The CENP-V/GFA domain-containing protein posed a problem of mixed chemistry. Its site combined hydrophobic side chains on strands with prolines and charged groups in loops, so a binder had to cover greasy surface without stranding polar atoms away from water. The candidates were variants of a helical minibinder of 75 residues, each compared with the best design so far, which I call the reference. All structures and outcomes here were computed, and none was tested experimentally.

The target sequence: MTTGVISGRCYCGDTAYEYTGKVFLHAQCHCRECQYYSGGGPNYFMLGAQSEFRFTRGEPRDFTRPDLDQPVHRQFCPTCMTSLVTLLDNGTVVMKAGTLDDPSDYAGPQAAIYMCDTNFYQTVPDGVPTFDKLPPRG

The starting binder and first reference: GRERILELLVEMARLAGEPDPEEAAEDVLEFMYQYIDDEDEIEEWAREFLALGPPEAFIFLIIAVIFRGNPEFRV

Co-folded model of the target and the binder:
Amino acid sequence: MTTGVISGRCYCGDTAYEYTGKVFLHAQCHCRECQYYSGGGPNYFMLGAQSEFRFTRGEPRDFTRPDLDQPVHRQFCPTCMTSLVTLLDNGTVVMKAGTLDDPSDYAGPQAAIYMCDTNFYQTVPDGVPTFDKLPPRG
Amino acid sequence: GRERILELLVEMARLAGEPDPEEAAEDVLEFMYQYIDDEDEIEEWAREFLALGPPEAFIFLIIAVIFRGNPEFRV
């Protein structure tokens, strides 16, 4: 697990955040939703607790898919449209590695998920555990 | 209790080849408390994933705990 103060921002700088908790997972997700938000790549992400996360500048815009029962909350800069974080209903924040002020705060991937959606041009580093979707528990 | 849960998590960390199994186990336990209030439930999760036995059990446990209650969850 990674600890320390982490900060990130959108491309234009209008929206920024800090995370002060432990990072529980550094991973990459290949699902179709992540591909749409990443422009064809996987989502390189860090998981943390929402209680240790705060926006320090600006107000993000929130998007949820109206056709899903329990959609995640995708938050982005309303000025430049940078996708910054995803908020899960279980108190988890998903921070996108591309928004980090120090890109080396991303220490992964420790896993690659939703490989059932991967494409020939997407890669996973050697030795990283992969999952077609998520482990079946609960 | 907490001591028994740590014993289970330390064993998983050793199987995973963690360089500091005690530290890794404490970090995972701190993580689990953020999602699960009931220590009996935490112990059940730890026992269940230790029984899987592969070196990836920690990663499986972390992912499974975060997405319990919605196995189709996306990030």
């Amino acid at each position: 697990m990674t600890t320390g103060v982490i900060s990130g921002r959108c491309y234009c700088g209008d929206t920024a955040y800090e995370y002060t908790g432990k990072v529980f997972l550094h991973a990459q997700c290949h699902c179709r939703e992540c591909q749409y938000y990443s422009g064809g790549g996987p989502n390189y992400f860090m998981l943390g607790a929402q209680s240790e996360f705060r926006f320090t500048r600006g107000e993000p815009r929130d998007f949820t898919r109206p056709d899903l029962d329990q959609p995640v909350h995708r938050q982005f800069c309303p000025t430049c449209m940078t996708s910054l974080v995803t908020l899960l209903d279980n108190g988890t924040v998903v921070m996108k590695a591309g928004t980090l002020d120090d890109p080396s705060d991303y220490a992964g991937p420790q896993a690659a998920i939703y490989m059932c959606d991967t494409n020939f041009y997407q890669t996973v580093p050697d030795g990283v555990p992969t999952f077609d979707k998520l482990p079946p528990r609960g | 209790g907490r001591e028994r849960i740590l014993e289970l998590l330390v064993e998983m960390a050793r199987l995973a080849g963690e360089p500091d199994p005690e530290e890794a186990a404490e970090d995972v336990l701190e993580f689990m408390y953020q999602y699960i209030d009931d220590e009996d439930e935490i112990e059940e999760w730890a026992r269940e994933f230790l029984a899987l036995g592969p070196p990836e059990a920690f990663i499986f446990l972390i992912i499974a705990v975060i997405f319990r209650g919605n196995p189709e969850f996306r990030v």

Trial 1 changed binder Tyr35 to Thr and Ile63 to Lys. The tyrosine had touched target Asn90 and hydrogen-bonded to Thr92, while the isoleucine lay against target Leu25 and Pro135. The variant was predicted to be a weaker binder than the reference. It could not be placed reliably, so burial of the lysine's charge was only one possible cause.

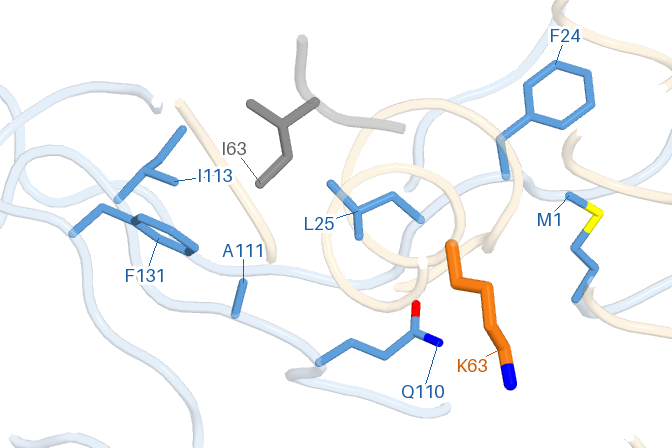
Ile63 to Lys, laid onto the earlier pose near target Phe24, Leu25 and Phe131, with the old side chain gray, the new one orange and target residues blue. Only one of the repeated predictions is pictured each time, with dashes for its possible hydrogen bonds; a bond that most other predictions lack is treated as absent in the text.

Trial 2 changed Phe60 to Ala in the binder's fourth helix, where the ring had met target Phe131. The predicted effect on binding was favorable, and this became the reference. Alanine kept that contact and also reached target Pro135, suggesting that a small side chain let the helix settle more comfortably.

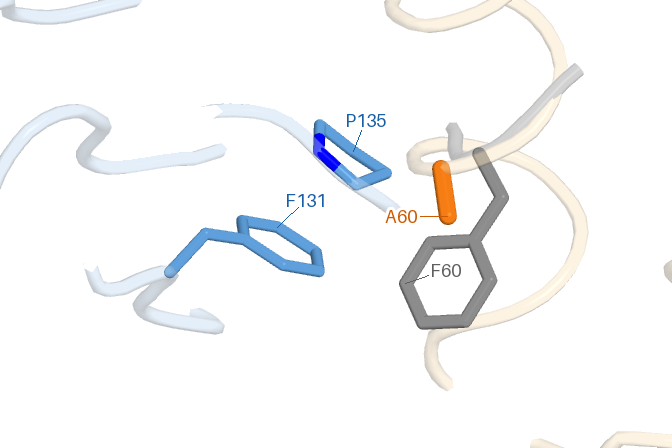
Phe60 to Ala beside target Phe131 and Pro135.

Trial 3 changed Trp45 to Gln in the third helix, where the indole had rested on target Arg137. The variant underperformed the reference in the prediction. Glutamine found no lasting contact, and binder Glu48 lost its salt bridge to the same arginine. The ring probably offered the flat, cationic group a surface that held it in position.

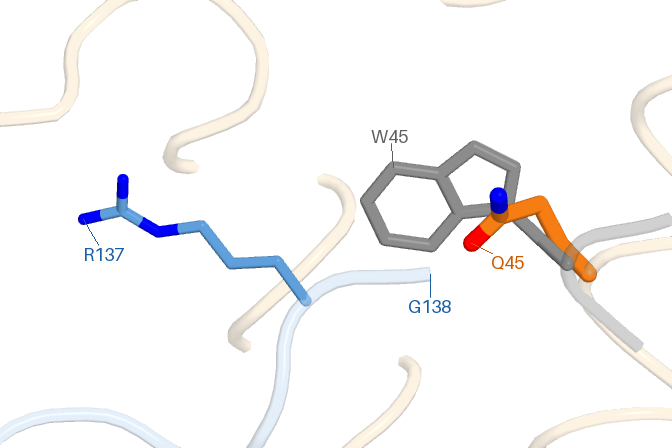
Trp45 to Gln beside target Arg137 and Gly138.

Trial 4 changed Phe49 to Asn, one turn along, at another ring touching target Arg137. With this mutation, affinity was expected to fall sharply. No dependable pose emerged, though a small amide plausibly could not replace the ring's packing against the arginine or within the binder.

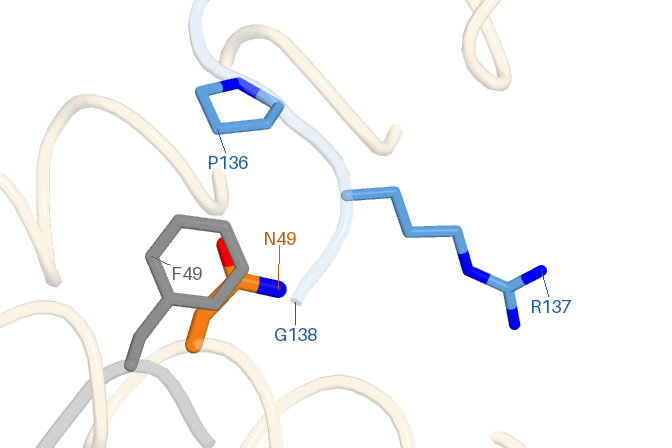
Phe49 to Asn near target Pro136, Arg137 and Gly138.

Trial 5 changed Ile59 to Val, Ala60 to Leu and Ile63 to Gly, on a helix face that had covered target Leu25, Gln110, Phe131 and Pro135. The computed outcome was a decline in binding. Valine and leucine kept their predecessors' partners, but glycine only grazed target Leu25 and Leu47. Lost packing, a floppier helix or renewed bulk at binder position 60 could each have contributed.

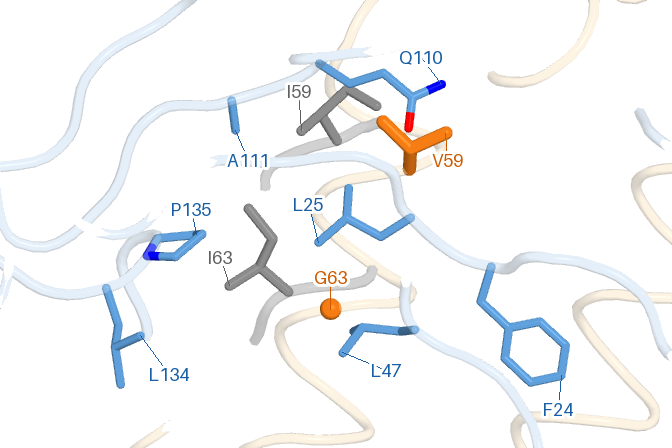
Ile59 to Val and Ile63 to Gly near target Leu25, Leu47, Gln110 and Pro135.

Trial 6 changed Glu48 to Gln and Val75 to Ile. The glutamate had paired with target Arg137, and the terminal valine had nestled against target Cys29, Phe45 and Val94. Predicted binding was about the same, so the reference stayed. Glutamine hydrogen-bonded to the arginine while binder Glu41 gained a salt bridge to it, perhaps compensating. Isoleucine lost target Val94 but kept the backbone hydrogen bonds to target Arg74 and Thr86.

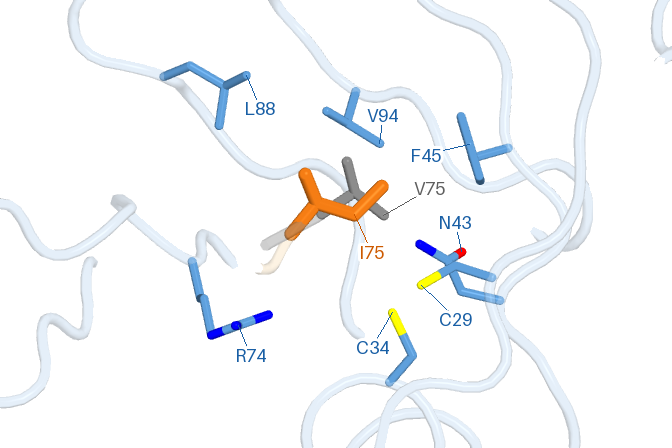
Val75 to Ile among target Cys29, Phe45, Arg74 and Val94.

Trial 7 changed binder Glu56 to Met, Ile59 to Gln and Arg74 to Val. The glutamate had touched target Pro129, the isoleucine target Leu25 and Gln110, and the arginine target Cys31, Glu33 and Tyr114. The modelled effect was unfavorable. Methionine added target Phe131 and glutamine kept the old contacts, while valine touched target Glu33 and Val72 but lacked the arginine's hydrogen bond to Tyr114. That loss may have mattered, as may placing an amide against a leucine.

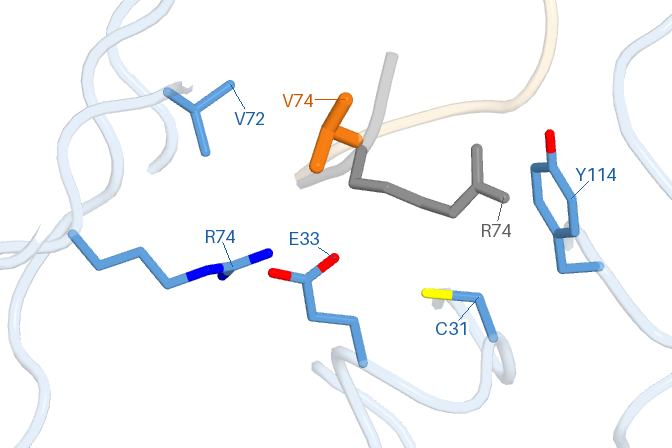
Binder Arg74 to Val near target Cys31, Glu33, Val72 and Tyr114.

Trial 8 combined Phe49 to Asn, Ala64 to Leu and Ile66 to Leu. The ring had met target Arg137, the alanine had brushed target Pro135, and the isoleucine had touched target Leu47 with its backbone bonded to Asn90. The variant was predicted to underperform the reference by a wide margin. Its placement was uncertain, and since Asn49 alone had been very costly, the leucines could not be judged.

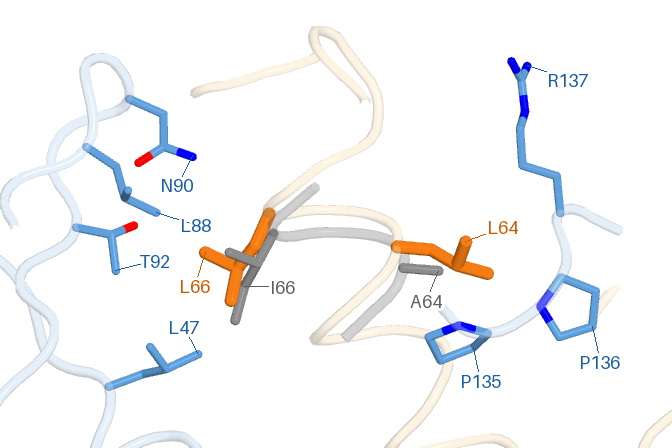
Ile66 to Leu and Ala64 to Leu near target Leu47, Asn90 and Pro135.

Trial 9 changed Phe67 to Leu and Pro71 to Glu. The phenylalanine had leaned on target Leu134, and the proline's backbone, in the binder's tail, had hydrogen-bonded to target Tyr114. With both mutations, affinity was expected to drop steeply. There was no trustworthy pose to explain why, though a smaller hydrophobe and a looser tail were both candidates.

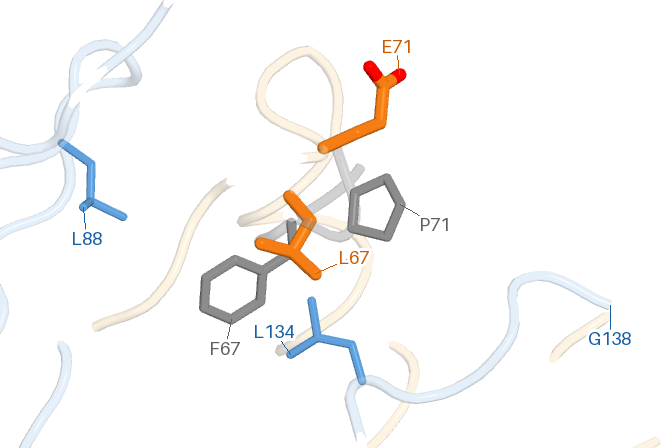
Phe67 to Leu and Pro71 to Glu near target Leu88, Leu134 and Gly138.

Trial 10 changed Phe31 to Met in the second helix and Trp45 to Tyr, whose original rings had touched target Phe24 and Arg137, respectively. The outcome was a large predicted improvement, and both mutations entered the reference. Methionine stayed on target Phe24, which binder Tyr35 and Ile66 now also reached, and Tyr45 both packed against the arginine and hydrogen-bonded to it. Flexible methionine may have let its neighbours close in, but neither mutation was tested alone.

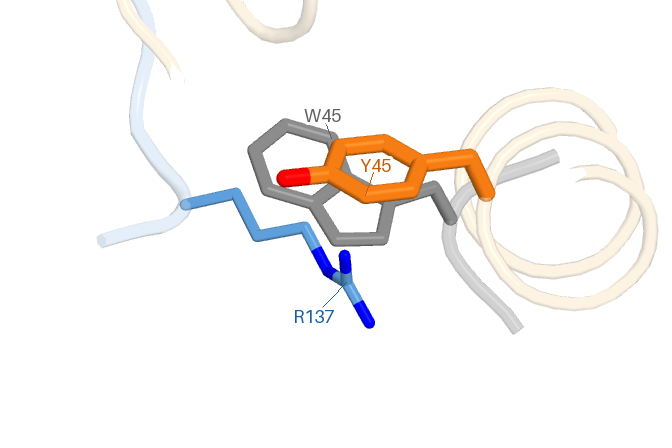
Trp45 to Tyr beside target Arg137.

Trial 11 changed Gln34 to Tyr and Ile59 to Val, at positions contacting target Phe24 and Gln110, respectively. This variant was a stronger predicted binder and became the reference. Tyrosine spread over target Phe24, Ala49 and Gly91, hydrogen-bonding to the glycine's backbone, while valine added target Pro129 and Phe131. A better fit at either patch could have explained the gain.

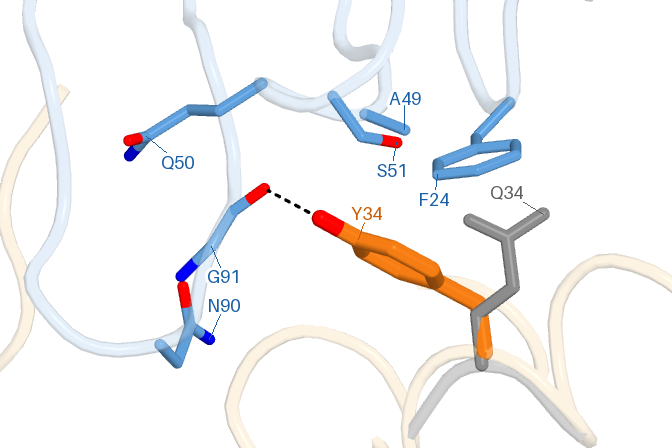
Gln34 to Tyr near target Phe24, Ala49 and Gly91.

Trial 12 changed Tyr45 to Trp, Gly69 to Asp and Phe73 to Ala. The tyrosine had lain on target Arg137, the glycine had lacked a steady partner, and the phenylalanine had touched target Leu88 and Asn90. The computed effect was favorable, and all three were carried forward. Tryptophan kept the arginine, while the backbones of Asp69 and Ala73 hydrogen-bonded to target Gln70 and Tyr114, respectively. Binder Asn70 also bonded to that glutamine's backbone, although binder Arg74 lost its bond to target Tyr114. The tail seemed to have found a better seating.

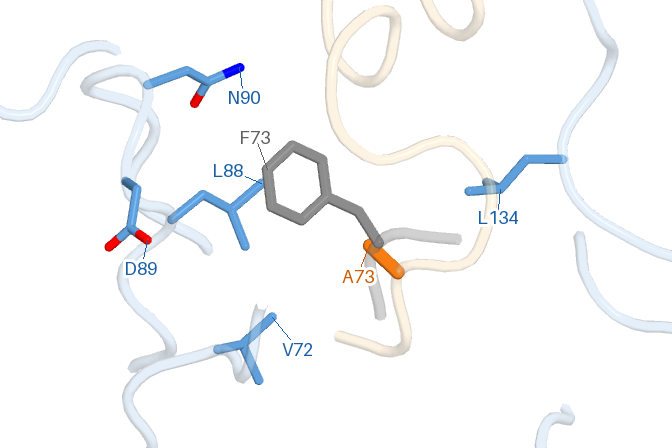
Phe73 to Ala near target Leu88, Asn90 and Leu134.

Trial 13 changed binder Trp45 to Gln, Val59 to Leu and Arg74 to Tyr. The indole had covered target Arg137, the valine had sat by target Gln110, Pro129 and Phe131, and the arginine had formed a salt bridge with target Asp117. The variant fell far short of the reference in predicted binding. Leucine added target Ala111, but tyrosine lost the charge pair, and target Arg137 lost both the indole and its bridges to binder Glu44 and Glu48. Disrupting both charged sites was the likely cost.

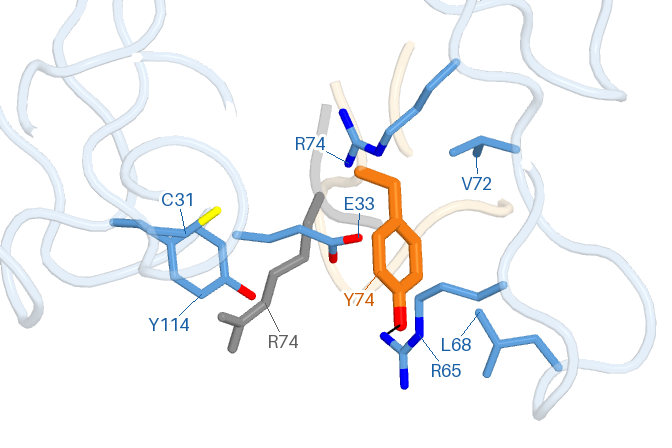
Binder Arg74 to Tyr near target Glu33, Leu68, Val72 and Tyr114.

Trial 14 changed Glu30 to Asp and Trp45 to Tyr. The glutamate had only skimmed target Lys22, and the indole had rested on target Arg137. Affinity was expected to hold steady, and the reference was kept. Aspartate made no stable contact and tyrosine still covered the arginine, so either ring appeared adequate. That hinted, without proof, that Met31 had mattered in trial 10.

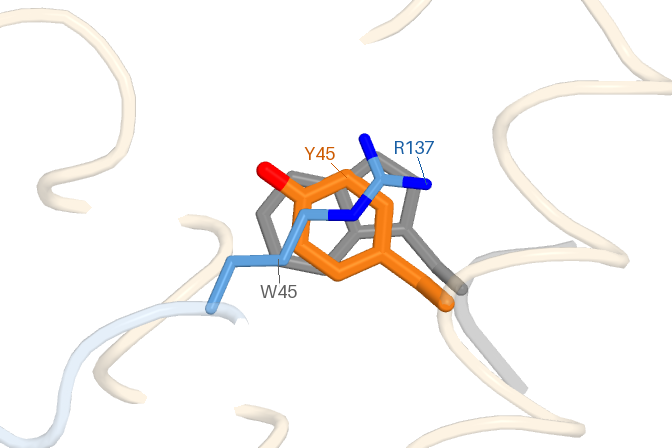
Trp45 to Tyr with target Arg137.

Trial 15 combined Val28 to Gln, Trp45 to Tyr and Ile62 to Pro. The valine had made no regular target contact, the indole had met target Arg137, and the isoleucine had touched target Leu25. The result was a decline in modelled binding. Tyrosine kept the arginine, but neither glutamine nor proline engaged the target, and binder Ile63 lost target Phe131. Proline may have distorted the fourth helix, or glutamine may have disturbed the binder's own packing.

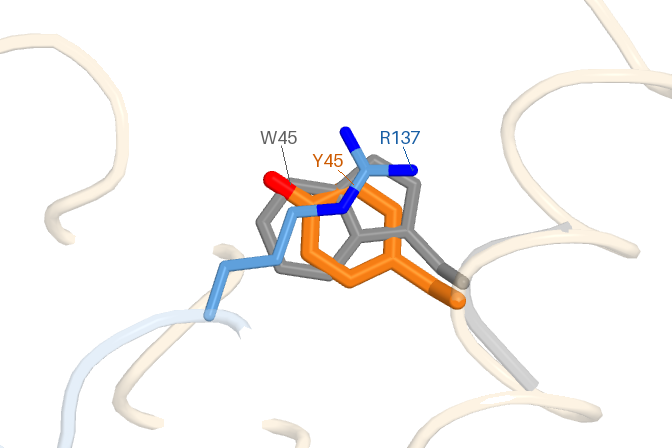
Trp45 to Tyr next to target Arg137.

Trial 16 changed Phe49 to Ile and Ile66 to Ala. The ring had contacted target Arg137, and the isoleucine had spanned target Phe24, Leu47 and Thr92. The variant was predicted to be a much weaker binder. Ile49 merely brushed target Pro136, and Ala66 made backbone hydrogen bonds but lost the side-chain packing. Those bonds apparently could not make up for the surface lost across the two positions.

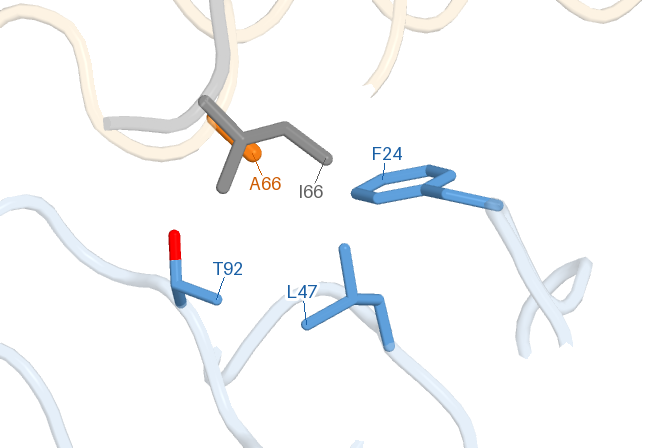
Ile66 to Ala near target Phe24, Leu47 and Thr92.

Trial 17 changed binder Tyr34 to Gln, Trp45 to Glu and Arg74 to Phe, whose partners had included target Gly91, Arg137 and Asp117, respectively. The predicted effect was unfavorable. Glutamine lost the hydrogen bond, and phenylalanine lay against target Glu33, Leu68 and Val72 with no salt bridge. Glutamate never settled on target Arg137, suggesting that opposite charge could not substitute for a ring there, though any of these losses might have contributed.

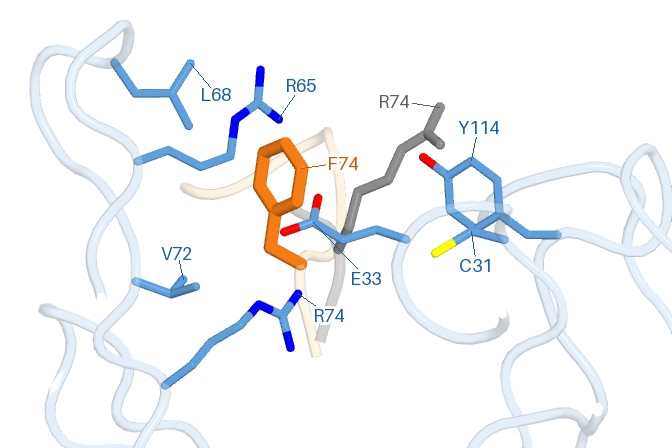
Binder Arg74 to Phe near target Glu33, Leu68, Val72 and Tyr114.

Trial 18 changed binder Tyr35 to Arg, Arg74 to Ile and Val75 to Met. The tyrosine had touched target Phe24 and Asn90, the arginine had paired with target Asp117, and the valine had sat against target Phe45 and Val94. The variant greatly underperformed the reference in the prediction. Arg35 kept a hydrogen bond to target Thr92 but not the packing, and neighbouring binder Tyr34 lost contacts too. Isoleucine gave up the salt bridge and methionine left the valine's pocket, so the second helix and tail probably both loosened.

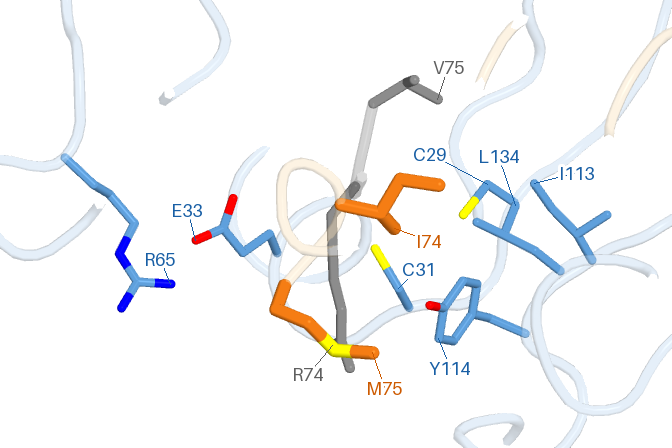
Binder Arg74 to Ile and Val75 to Met near target Cys31, Arg65, Tyr114 and Leu134.

The best design overall was the variant from trial 12, which had a confidently modelled interface and was predicted to bind far better than the start. It differed by Phe31 to Met, Gln34 to Tyr, Ile59 to Val, Phe60 to Ala, Gly69 to Asp and Phe73 to Ala.

Its sequence: GRERILELLVEMARLAGEPDPEEAAEDVLEMMYYYIDDEDEIEEWAREFLALGPPEAFVALIIAVIFRDNPEARV

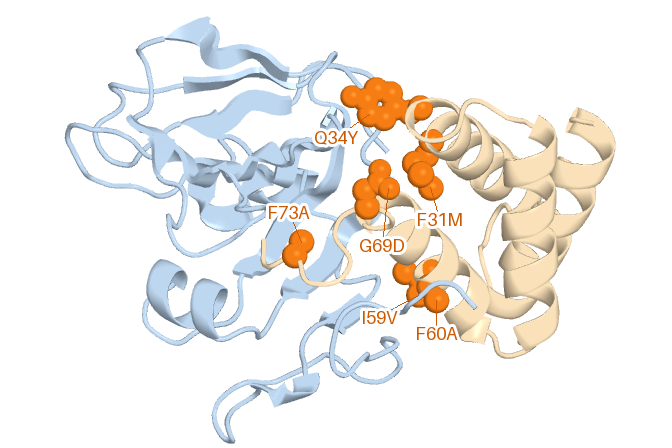
The whole final complex, with the target pale blue, the binder pale orange and side chains that differ from the start as orange spheres.

Taken together, the predictions favored a hydrophobic fourth helix with carefully sized side chains: small Ala60 against target Phe131 and Pro135, Val59 beside it, and the larger Ile62, Ile63, Ile66 and Phe67 over the patch around target Leu25, Leu47 and Leu134. Around target Phe24, they favored binder Met31 with Tyr34 and Tyr35, both tyrosines supplying packing and hydrogen bonds. Target Arg137 was best served by aromatic faces, Trp or Tyr at binder position 45 and Phe at 49, with glutamates nearby. The preferred tail made backbone hydrogen bonds through Asp69 and Ala73, paired its Arg74 with target Asp117, and ended in Val or Ile.

The clearest things to avoid, each tested alone, were Phe at binder position 60, Gln at 45 and Asn at 49. On the less certain evidence of combined mutations, the predictions also disfavored lysine, glycine or proline in the fourth helix's hydrophobic face, smaller side chains at 66 and 67, and replacement of the binder's Tyr35 or Arg74.